Side-chain requirements of a minibinder against a betaproteobacterial PIN domain

The target is a PIN domain-containing protein from Betaproteobacteria, and the sequence used may represent one domain of it.

Target sequence: MRLVLDTNIVMDMLHFANPHTQPIRAAIASGAVQCFTDADCLAELERVTGYPAFGLDAAARAALLAEYRAFALRCDAPPGEDEKAYGLPRCRDADDQKFLILGARCAADLLVTRDKLLLKLARHRHKPPPYAILTAEAARARLPSQDAATDIV

The binding site centers on a largely nonpolar stretch of the target comprising helical Val48, Pro52, Ala53 and Phe54 and the loop residues Tyr51 and Gly55. Asn8, Met11 and Phe16, in helices, and Asp93 and Arg114, in loops, complete the site. The starting design is a helical minibinder of 68 residues.

Starting sequence: QNYNSPVLKKIMEMAKEKLEKAKKKKGGPLTDKEAEKVAEKFLEEQKDLIPKWFREDMKEEIKEINKQ

In silico complex, binder last:
């Protein structure tokens, strides 16, 4: 299973330790699912972790960024990428379009977000993305079964 | 959502004070639209401290506080 995480989910998972993100974090850590990022998404996380509201000193910020880089796989844009060829809907928040594009590029099964504008695009009538867009709470039902290891009798 | 940062806790306290001041000025409880307007104005003033997507989260939290 292949995931893309919106920046707000990365912060929920790594900074806020939100309970709804814990099953996703565990599934990534175990290798049950693969999480993807690219240069633009990493750059946004770097900017966001610098906001005073989160109270991250330099060491805590560096540790958060290092953890995300360690578990997320790189899927950077190839030279000459034609973003329009993916046939994706346009997000009203132009800053969020990069997550839709990354999802198509890395053949994601799921984009996880809290953003209502992104969630709404999952049911776009003319250009639905080729993956699901869900909240962390809803994404739990899509994770590989925790009983898979006990089924190897 | 968990608001453990001292900055976020202070901002939420200030938002509660803004809601109380608005209730006193009106002489009664705020509607959802009135509370939203107070929250949006206050959170825009905090734009250098809080990213846009998180200000939207905080706006919804402030609206819930007003319903109490």
């Amino acid at each position: 299973m292949r995931l893309v995480l919106d920046t707000n989910i990365v912060m929920d998972m790594l900074h806020f330790a939100n309970p709804h993100t814990q099953p996703i974090r565990a599934a990534i850590a175990s290798g049950a699912v693969q999480c993807f990022t690219d240069a633009d998404c990493l750059a946004e996380l770097e900017r966001v972790t610098g906001y005073p509201a989160f109270g991250l000193d330099a060491a805590a910020r560096a540790a958060l960024l290092a953890e995300y880089r360690a578990f997320a796989l790189r899927c950077d844009a190839p030279p000459g990428e034609d973003e329009k060829a993916y046939g994706l809907p346009r997000c009203r928040d132009a800053d969020d379009q990069k997550f839709l594009i990354l999802g198509a590029r890395c053949a994601a099964d799921l984009l996880v977000t809290r953003d209502k504008l992104l969630l709404k695009l999952a049911r776009h009538r003319h250009k639905p993305p080729p993956y699901a867009i869900l909240t962390a709470e809803a994404a739990r039902a899509r994770l590989p079964s925790q009983d898979a290891a006990t089924d190897i009798v | 959502q968990n608001y453990n940062s001292p900055v976020l806790k202070k901002i939420m306290e200030m938002a509660k004070e803004k809601l109380e001041k608005a209730k006193k000025k009106k002489g009664g409880p705020l509607t959802d639209k009135e509370a939203e307007k107070v929250a949006e104005k206050f959170l825009e003033e905090q734009k250098d401290l809080i990213p846009k997507w998180f200000r939207e989260d905080m706006k919804e939290e402030i609206k819930e506080i007003n319903k109490q």

All structures here are computed, and each reported effect reflects a model's assessment of the predicted interface, not a measurement. Each mutant is made from and compared with the best design so far, termed the template.

(1) Pro51Ser is computed to be strongly unfavorable. In the starting design, binder Pro51 lies in the loop before helix 3 and rests against target Val48, Tyr51 and Phe54. With serine, no reliable binding pose is predicted. A small polar side chain probably covers this nonpolar patch poorly, and it also frees a backbone that the proline ring restrains.

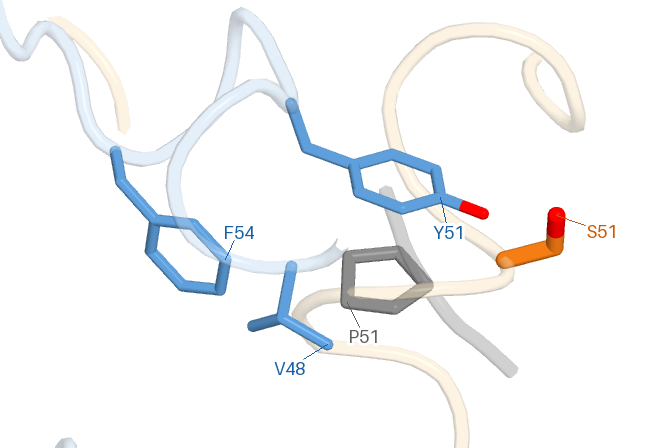
Pro51Ser overlaid on the template's pose, with the old side chain in gray, the new one in orange, and target Val48, Tyr51 and Phe54 in blue. The close-ups each come from a single predicted structure, whose polar contacts are dashed; only those that persist from model to model count as bonds in the text.

(2) Pro51Leu is also computed to be highly unfavorable. Leucine could in principle offer hydrophobic contact to the same three target residues, yet the model cannot place this mutant with confidence. Nonpolar character alone therefore seems insufficient, which points to the compact shape or rigidity of proline.

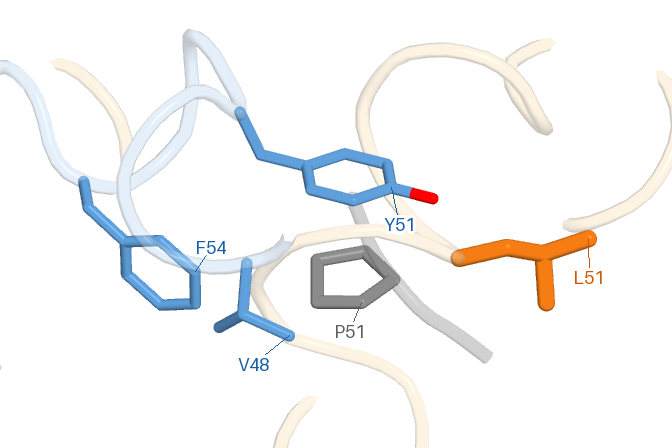
Pro51Leu superimposed on the template's pose, beside target Val48, Tyr51 and Phe54.

(3) For Ser5His, the computed effect is unfavorable. Binder Ser5, in the loop leading into helix 1, forms a hydrogen bond with the backbone of target Ala53, whereas the mutant has no dependable pose. The larger imidazole ring may be unable to make a bond suited to the short reach of a hydroxyl.

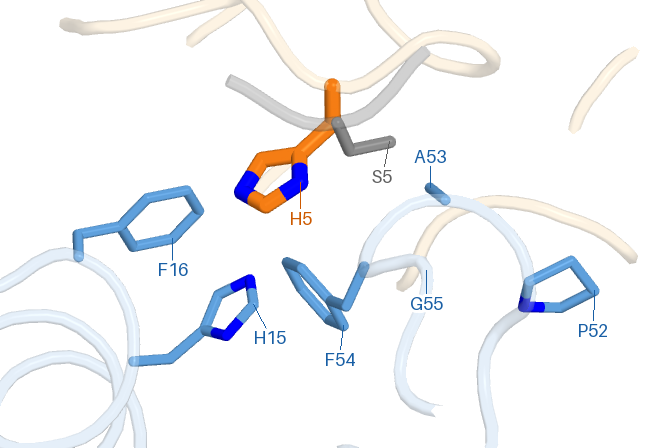
Ser5His near target His15, Phe16 and the stretch from Pro52 to Gly55.

(4) Ile50Ala is computed to be strongly favorable, and this mutant becomes the template. Isoleucine, in the binder loop after helix 2, packs against target Ala53, while alanine only grazes Tyr51 and Ala53. Binder Leu8 also loses its packing against Ala53. The lost contacts do not themselves explain the gain, but a smaller, unbranched side chain may let the loop settle with less crowding.

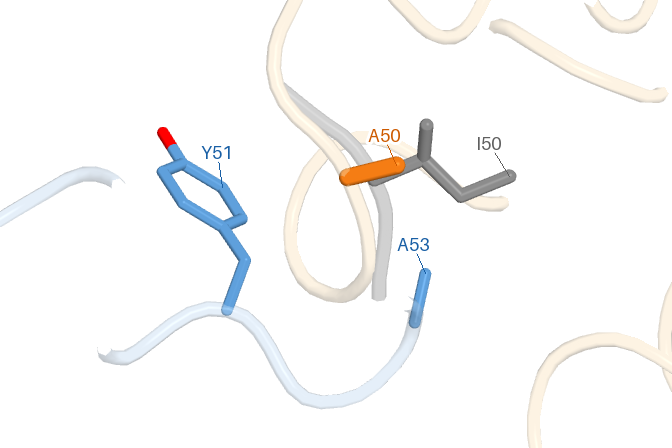
Ile50Ala with target Tyr51 and Ala53.

(5) Trp53Gln is computed to be very unfavorable. The indole of binder Trp53, in helix 3, lies against target Asn8, Met11, Phe54 and Arg114, and glutamine leaves the complex without a credible pose. A broad aromatic ring can meet both nonpolar and polar neighbors, a role that a flexible amide presumably cannot fill.

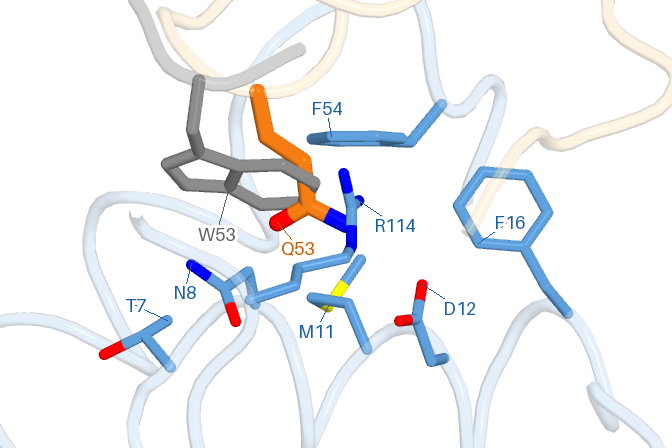
Trp53Gln laid onto the template's pose, among target residues including Asn8, Met11, Phe54 and Arg114.

(6) Trp53Ala likewise has a large, unfavorable computed effect. A methyl group cannot span the target residues that the indole touches, and the predicted placement is again uncertain. Taken with the glutamine mutant, this suggests that the binder depends on tryptophan as an anchor.

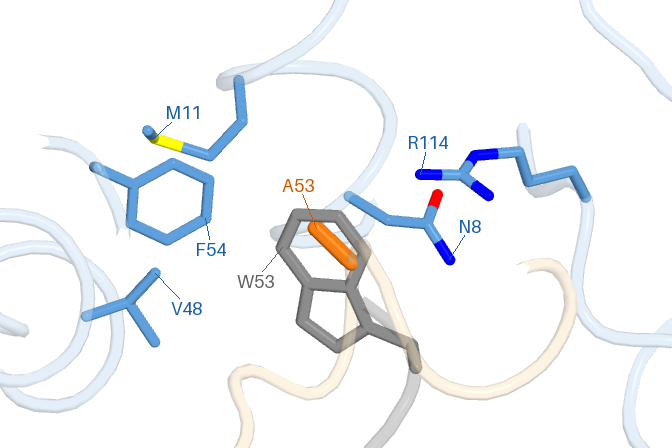
Trp53Ala with target Asn8, Met11, Val48, Phe54 and Arg114.

(7) Pro51Ile is computed to be markedly unfavorable. In the present template, binder Pro51 packs against target Tyr51 and Phe54, and the branched replacement yields no trustworthy pose. Serine, leucine and isoleucine differ in size and polarity but all lack the ring, which plausibly both shapes the loop and fits the aromatic surface.

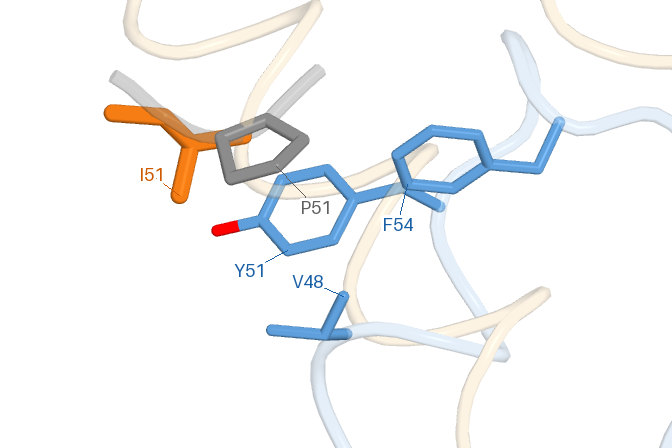
Pro51Ile overlaid on the template's pose, next to target Val48, Tyr51 and Phe54.

(8) Ala50Ser is computed to be neutral, so alanine is retained. Serine makes the same glancing contact with target Tyr51 and Ala53. Elsewhere, binder Leu8 regains its packing on Ala53, while binder Asn2 loses the contact it makes with target Phe16 in the template. Size appears to matter more than polarity at position 50.

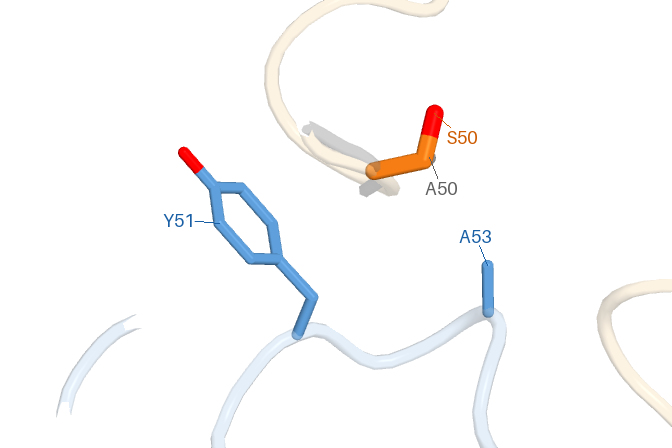
Ala50Ser beside target Tyr51 and Ala53.

(9) With Leu8Arg, the computed result is essentially unchanged, and leucine stays. Both side chains, projecting from binder helix 1, only brush target Ala53. Near the binder's N terminus, Tyr3 replaces Asn2 against target Phe16. Tolerance of a charge suggests that Leu8 contributes little hydrophobic packing in this template.

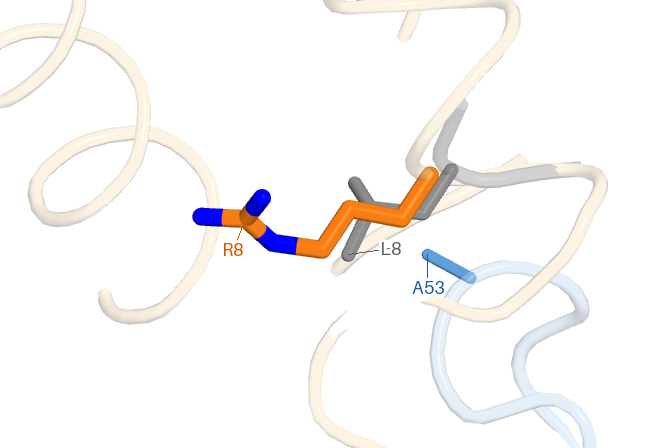
Leu8Arg with target Ala53.

(10) Ala50Gly is computed to be strongly unfavorable. Glycine keeps only a faint contact with target Tyr51, and the surrounding interface shifts. Binder Val7 and Leu49 both lose their packing on target Pro52, and the backbone hydrogen bond between Leu49 and target Ala53 disappears. New packing of binder Leu8 and Leu49 on Ala53, and of binder Pro51 on target Val48, does not compensate. Glycine may make the loop too flexible, so position 50 seems to need a side chain, though a small one.

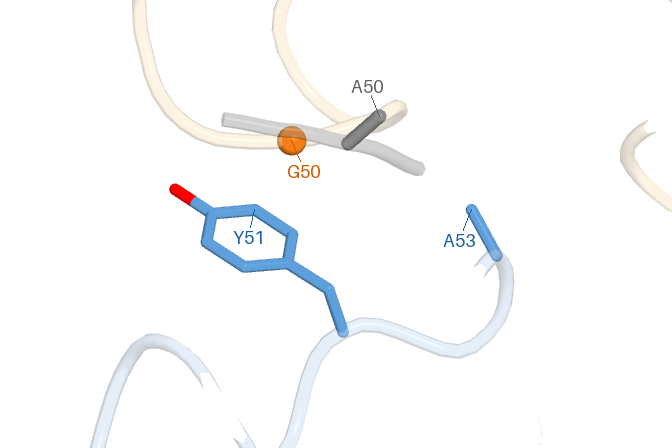
Ala50Gly next to target Tyr51 and Ala53.

(11) Asp48Glu is computed to make no appreciable difference and is not adopted. Either acid, near the end of binder helix 2, makes only marginal contact with target Tyr51 and Pro52. The extra methylene preserves the charge and finds no new partner.

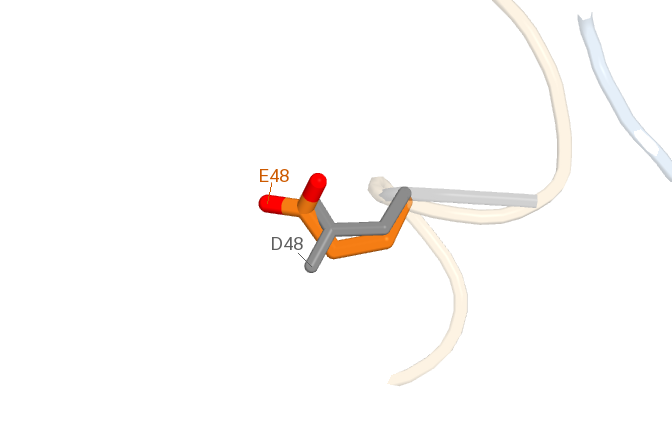
Asp48Glu, with no target residue close enough to be drawn.

(12) Leu8Ala is computed to be highly favorable and joins Ala50 in the new template. Alanine, like leucine, only skims target Ala53, so the contacts offer no direct explanation. Since the long arginine behaved like leucine, a reasonable inference is that removing bulk helps helix 1 sit against the target. Alanine's high helix propensity may also contribute.

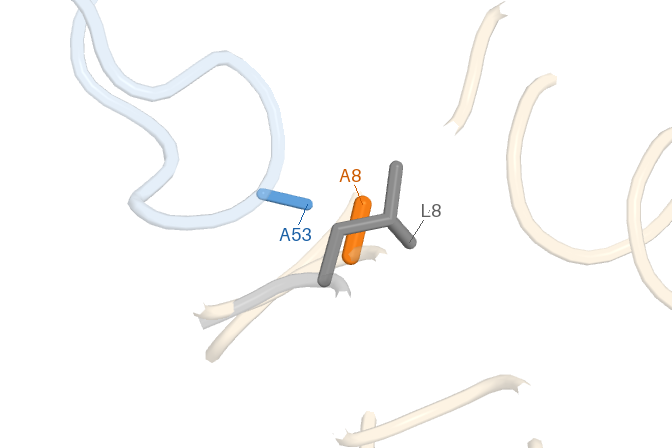
Leu8Ala beside target Ala53.

(13) Leu49Phe is computed to be unfavorable by a wide margin. Binder Leu49, at the end of helix 2, packs on target Pro52 and forms a backbone-to-backbone hydrogen bond with Ala53. Phenylalanine preserves that bond but packs on Ala53 instead of Pro52. The bond alone is evidently not enough, and the flat ring probably fits the target proline less well than leucine does.

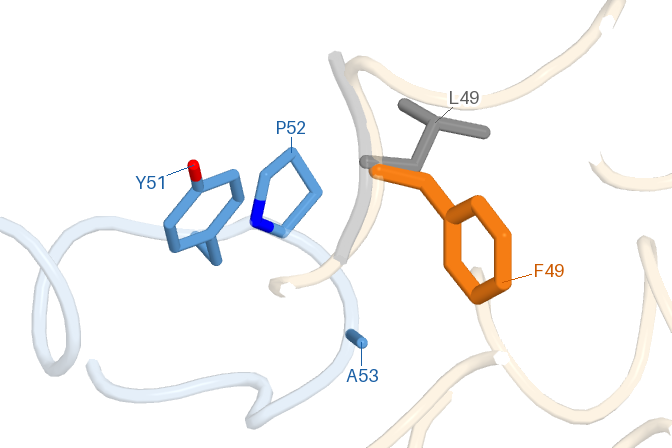
Leu49Phe with target Tyr51, Pro52 and Ala53.

(14) Ser5Leu has a strongly unfavorable computed effect. Leucine gains packing against target Phe54 but cannot form the side-chain hydrogen bond to the Ala53 backbone. Both histidine and leucine are larger than serine and lack its hydroxyl, so the penalty could reflect crowding, the missing bond, or both.

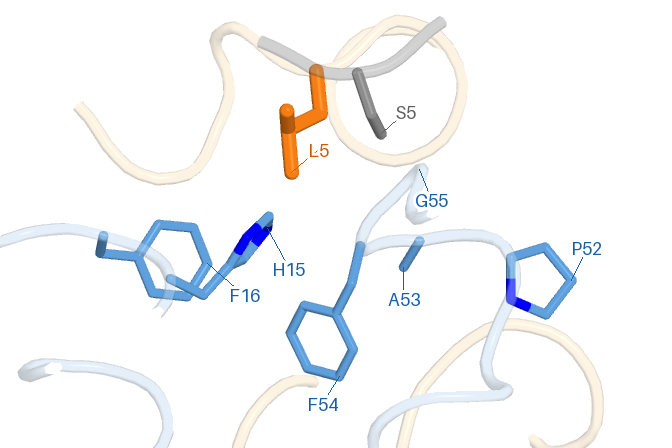
Ser5Leu near target His15, Phe16 and the stretch from Pro52 to Gly55.

(15) Glu13Lys is computed to be neutral, leaving the template as it is. Neither residue at this position in binder helix 1 makes a stable contact with the target, which probably explains why the charge can be reversed.

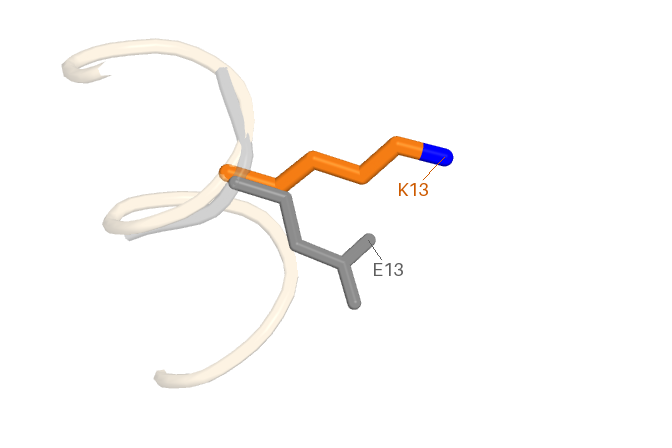
Glu13Lys, with no target residue near enough to show.

(16) Ala8Val is computed to be unfavorable. Valine packs against target Ala53, which alanine scarcely reaches, so more contact does not mean a better design here. The result agrees with the preference for alanine over leucine at binder position 8, although valine's lower helix propensity could also play a part.

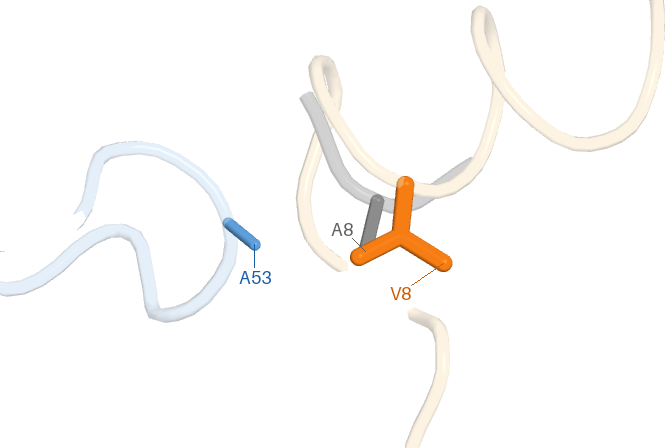
Ala8Val with target Ala53.

(17) For Lys10Glu, the computed effect is negligible, and lysine is kept. This position in binder helix 1 has no persistent target partner with either charge, so a salt bridge across the interface is neither made nor broken.

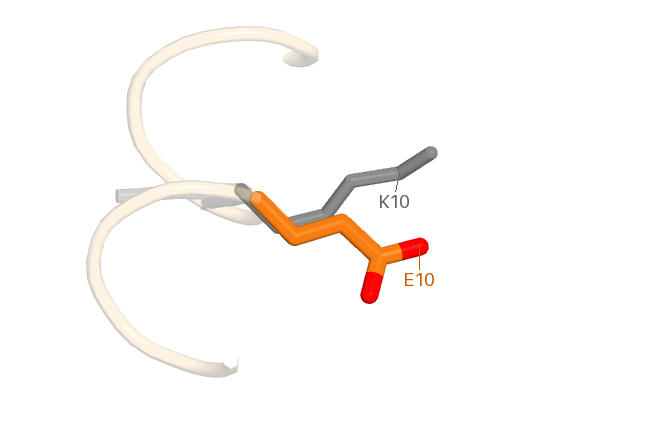
Lys10Glu, without any target residue within drawing range.

(18) Glu40Lys is likewise computed to be neutral and is not carried forward. The residue lies in binder helix 2 and has no lasting contact with the target before or after the mutation. Both side chains are long and charged, and either should suit a helix surface.

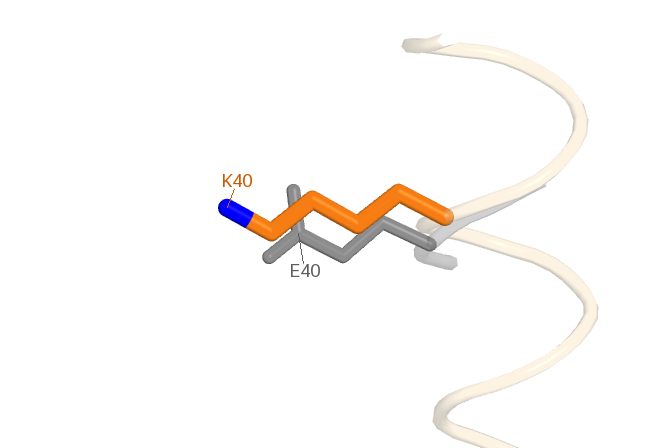
Glu40Lys, with no target residue close enough to appear.

The best design overall is the template from mutant 12, which carries Ile50Ala and Leu8Ala. It is computed to be far more favorable than the starting design, and its interface is predicted with confidence.

Final sequence: QNYNSPVAKKIMEMAKEKLEKAKKKKGGPLTDKEAEKVAEKFLEEQKDLAPKWFREDMKEEIKEINKQ

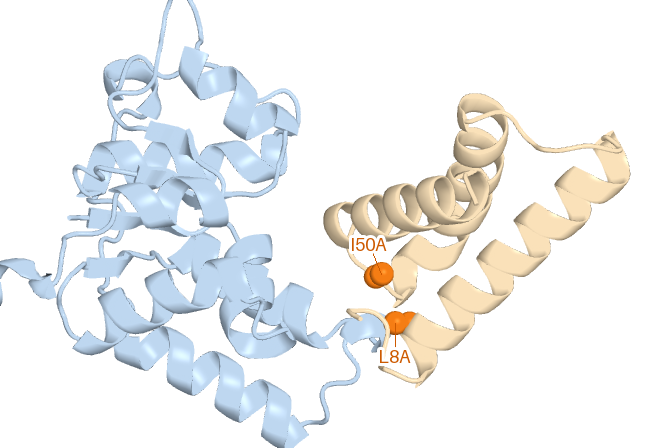
The final complex, with the target in pale blue, the binder in pale orange, and the Ile50Ala and Leu8Ala side chains as orange spheres.

On this target, the predictions favor a binder that fits closely around the stretch from Tyr51 to Phe54. They favor proline at binder position 51 against target Val48, Tyr51 and Phe54, and tryptophan at position 53 against Asn8, Met11, Phe54 and Arg114. The backbone of target Ala53 is best met by the small hydroxyl side chain of binder Ser5 and by the backbone of Leu49, whose aliphatic side chain covers target Pro52. The modelled interface also includes binder Val7 on Pro52 and Ala53, binder Phe54 on target Phe16, Ala53 and Phe54, Asn2 on Phe16, and a salt bridge from Asp57 to Arg114, although none of these binder residues was mutated.

Beside target Ala53, the predictions favor small side chains: alanine at binder position 8, and alanine or serine at position 50. They disfavor bulk at either position, glycine at 50, phenylalanine at 49, and every tested replacement of Ser5, Pro51 or Trp53. The charge reversals at positions 10, 13 and 40 and the exchange of acids at 48 bring no predicted advantage.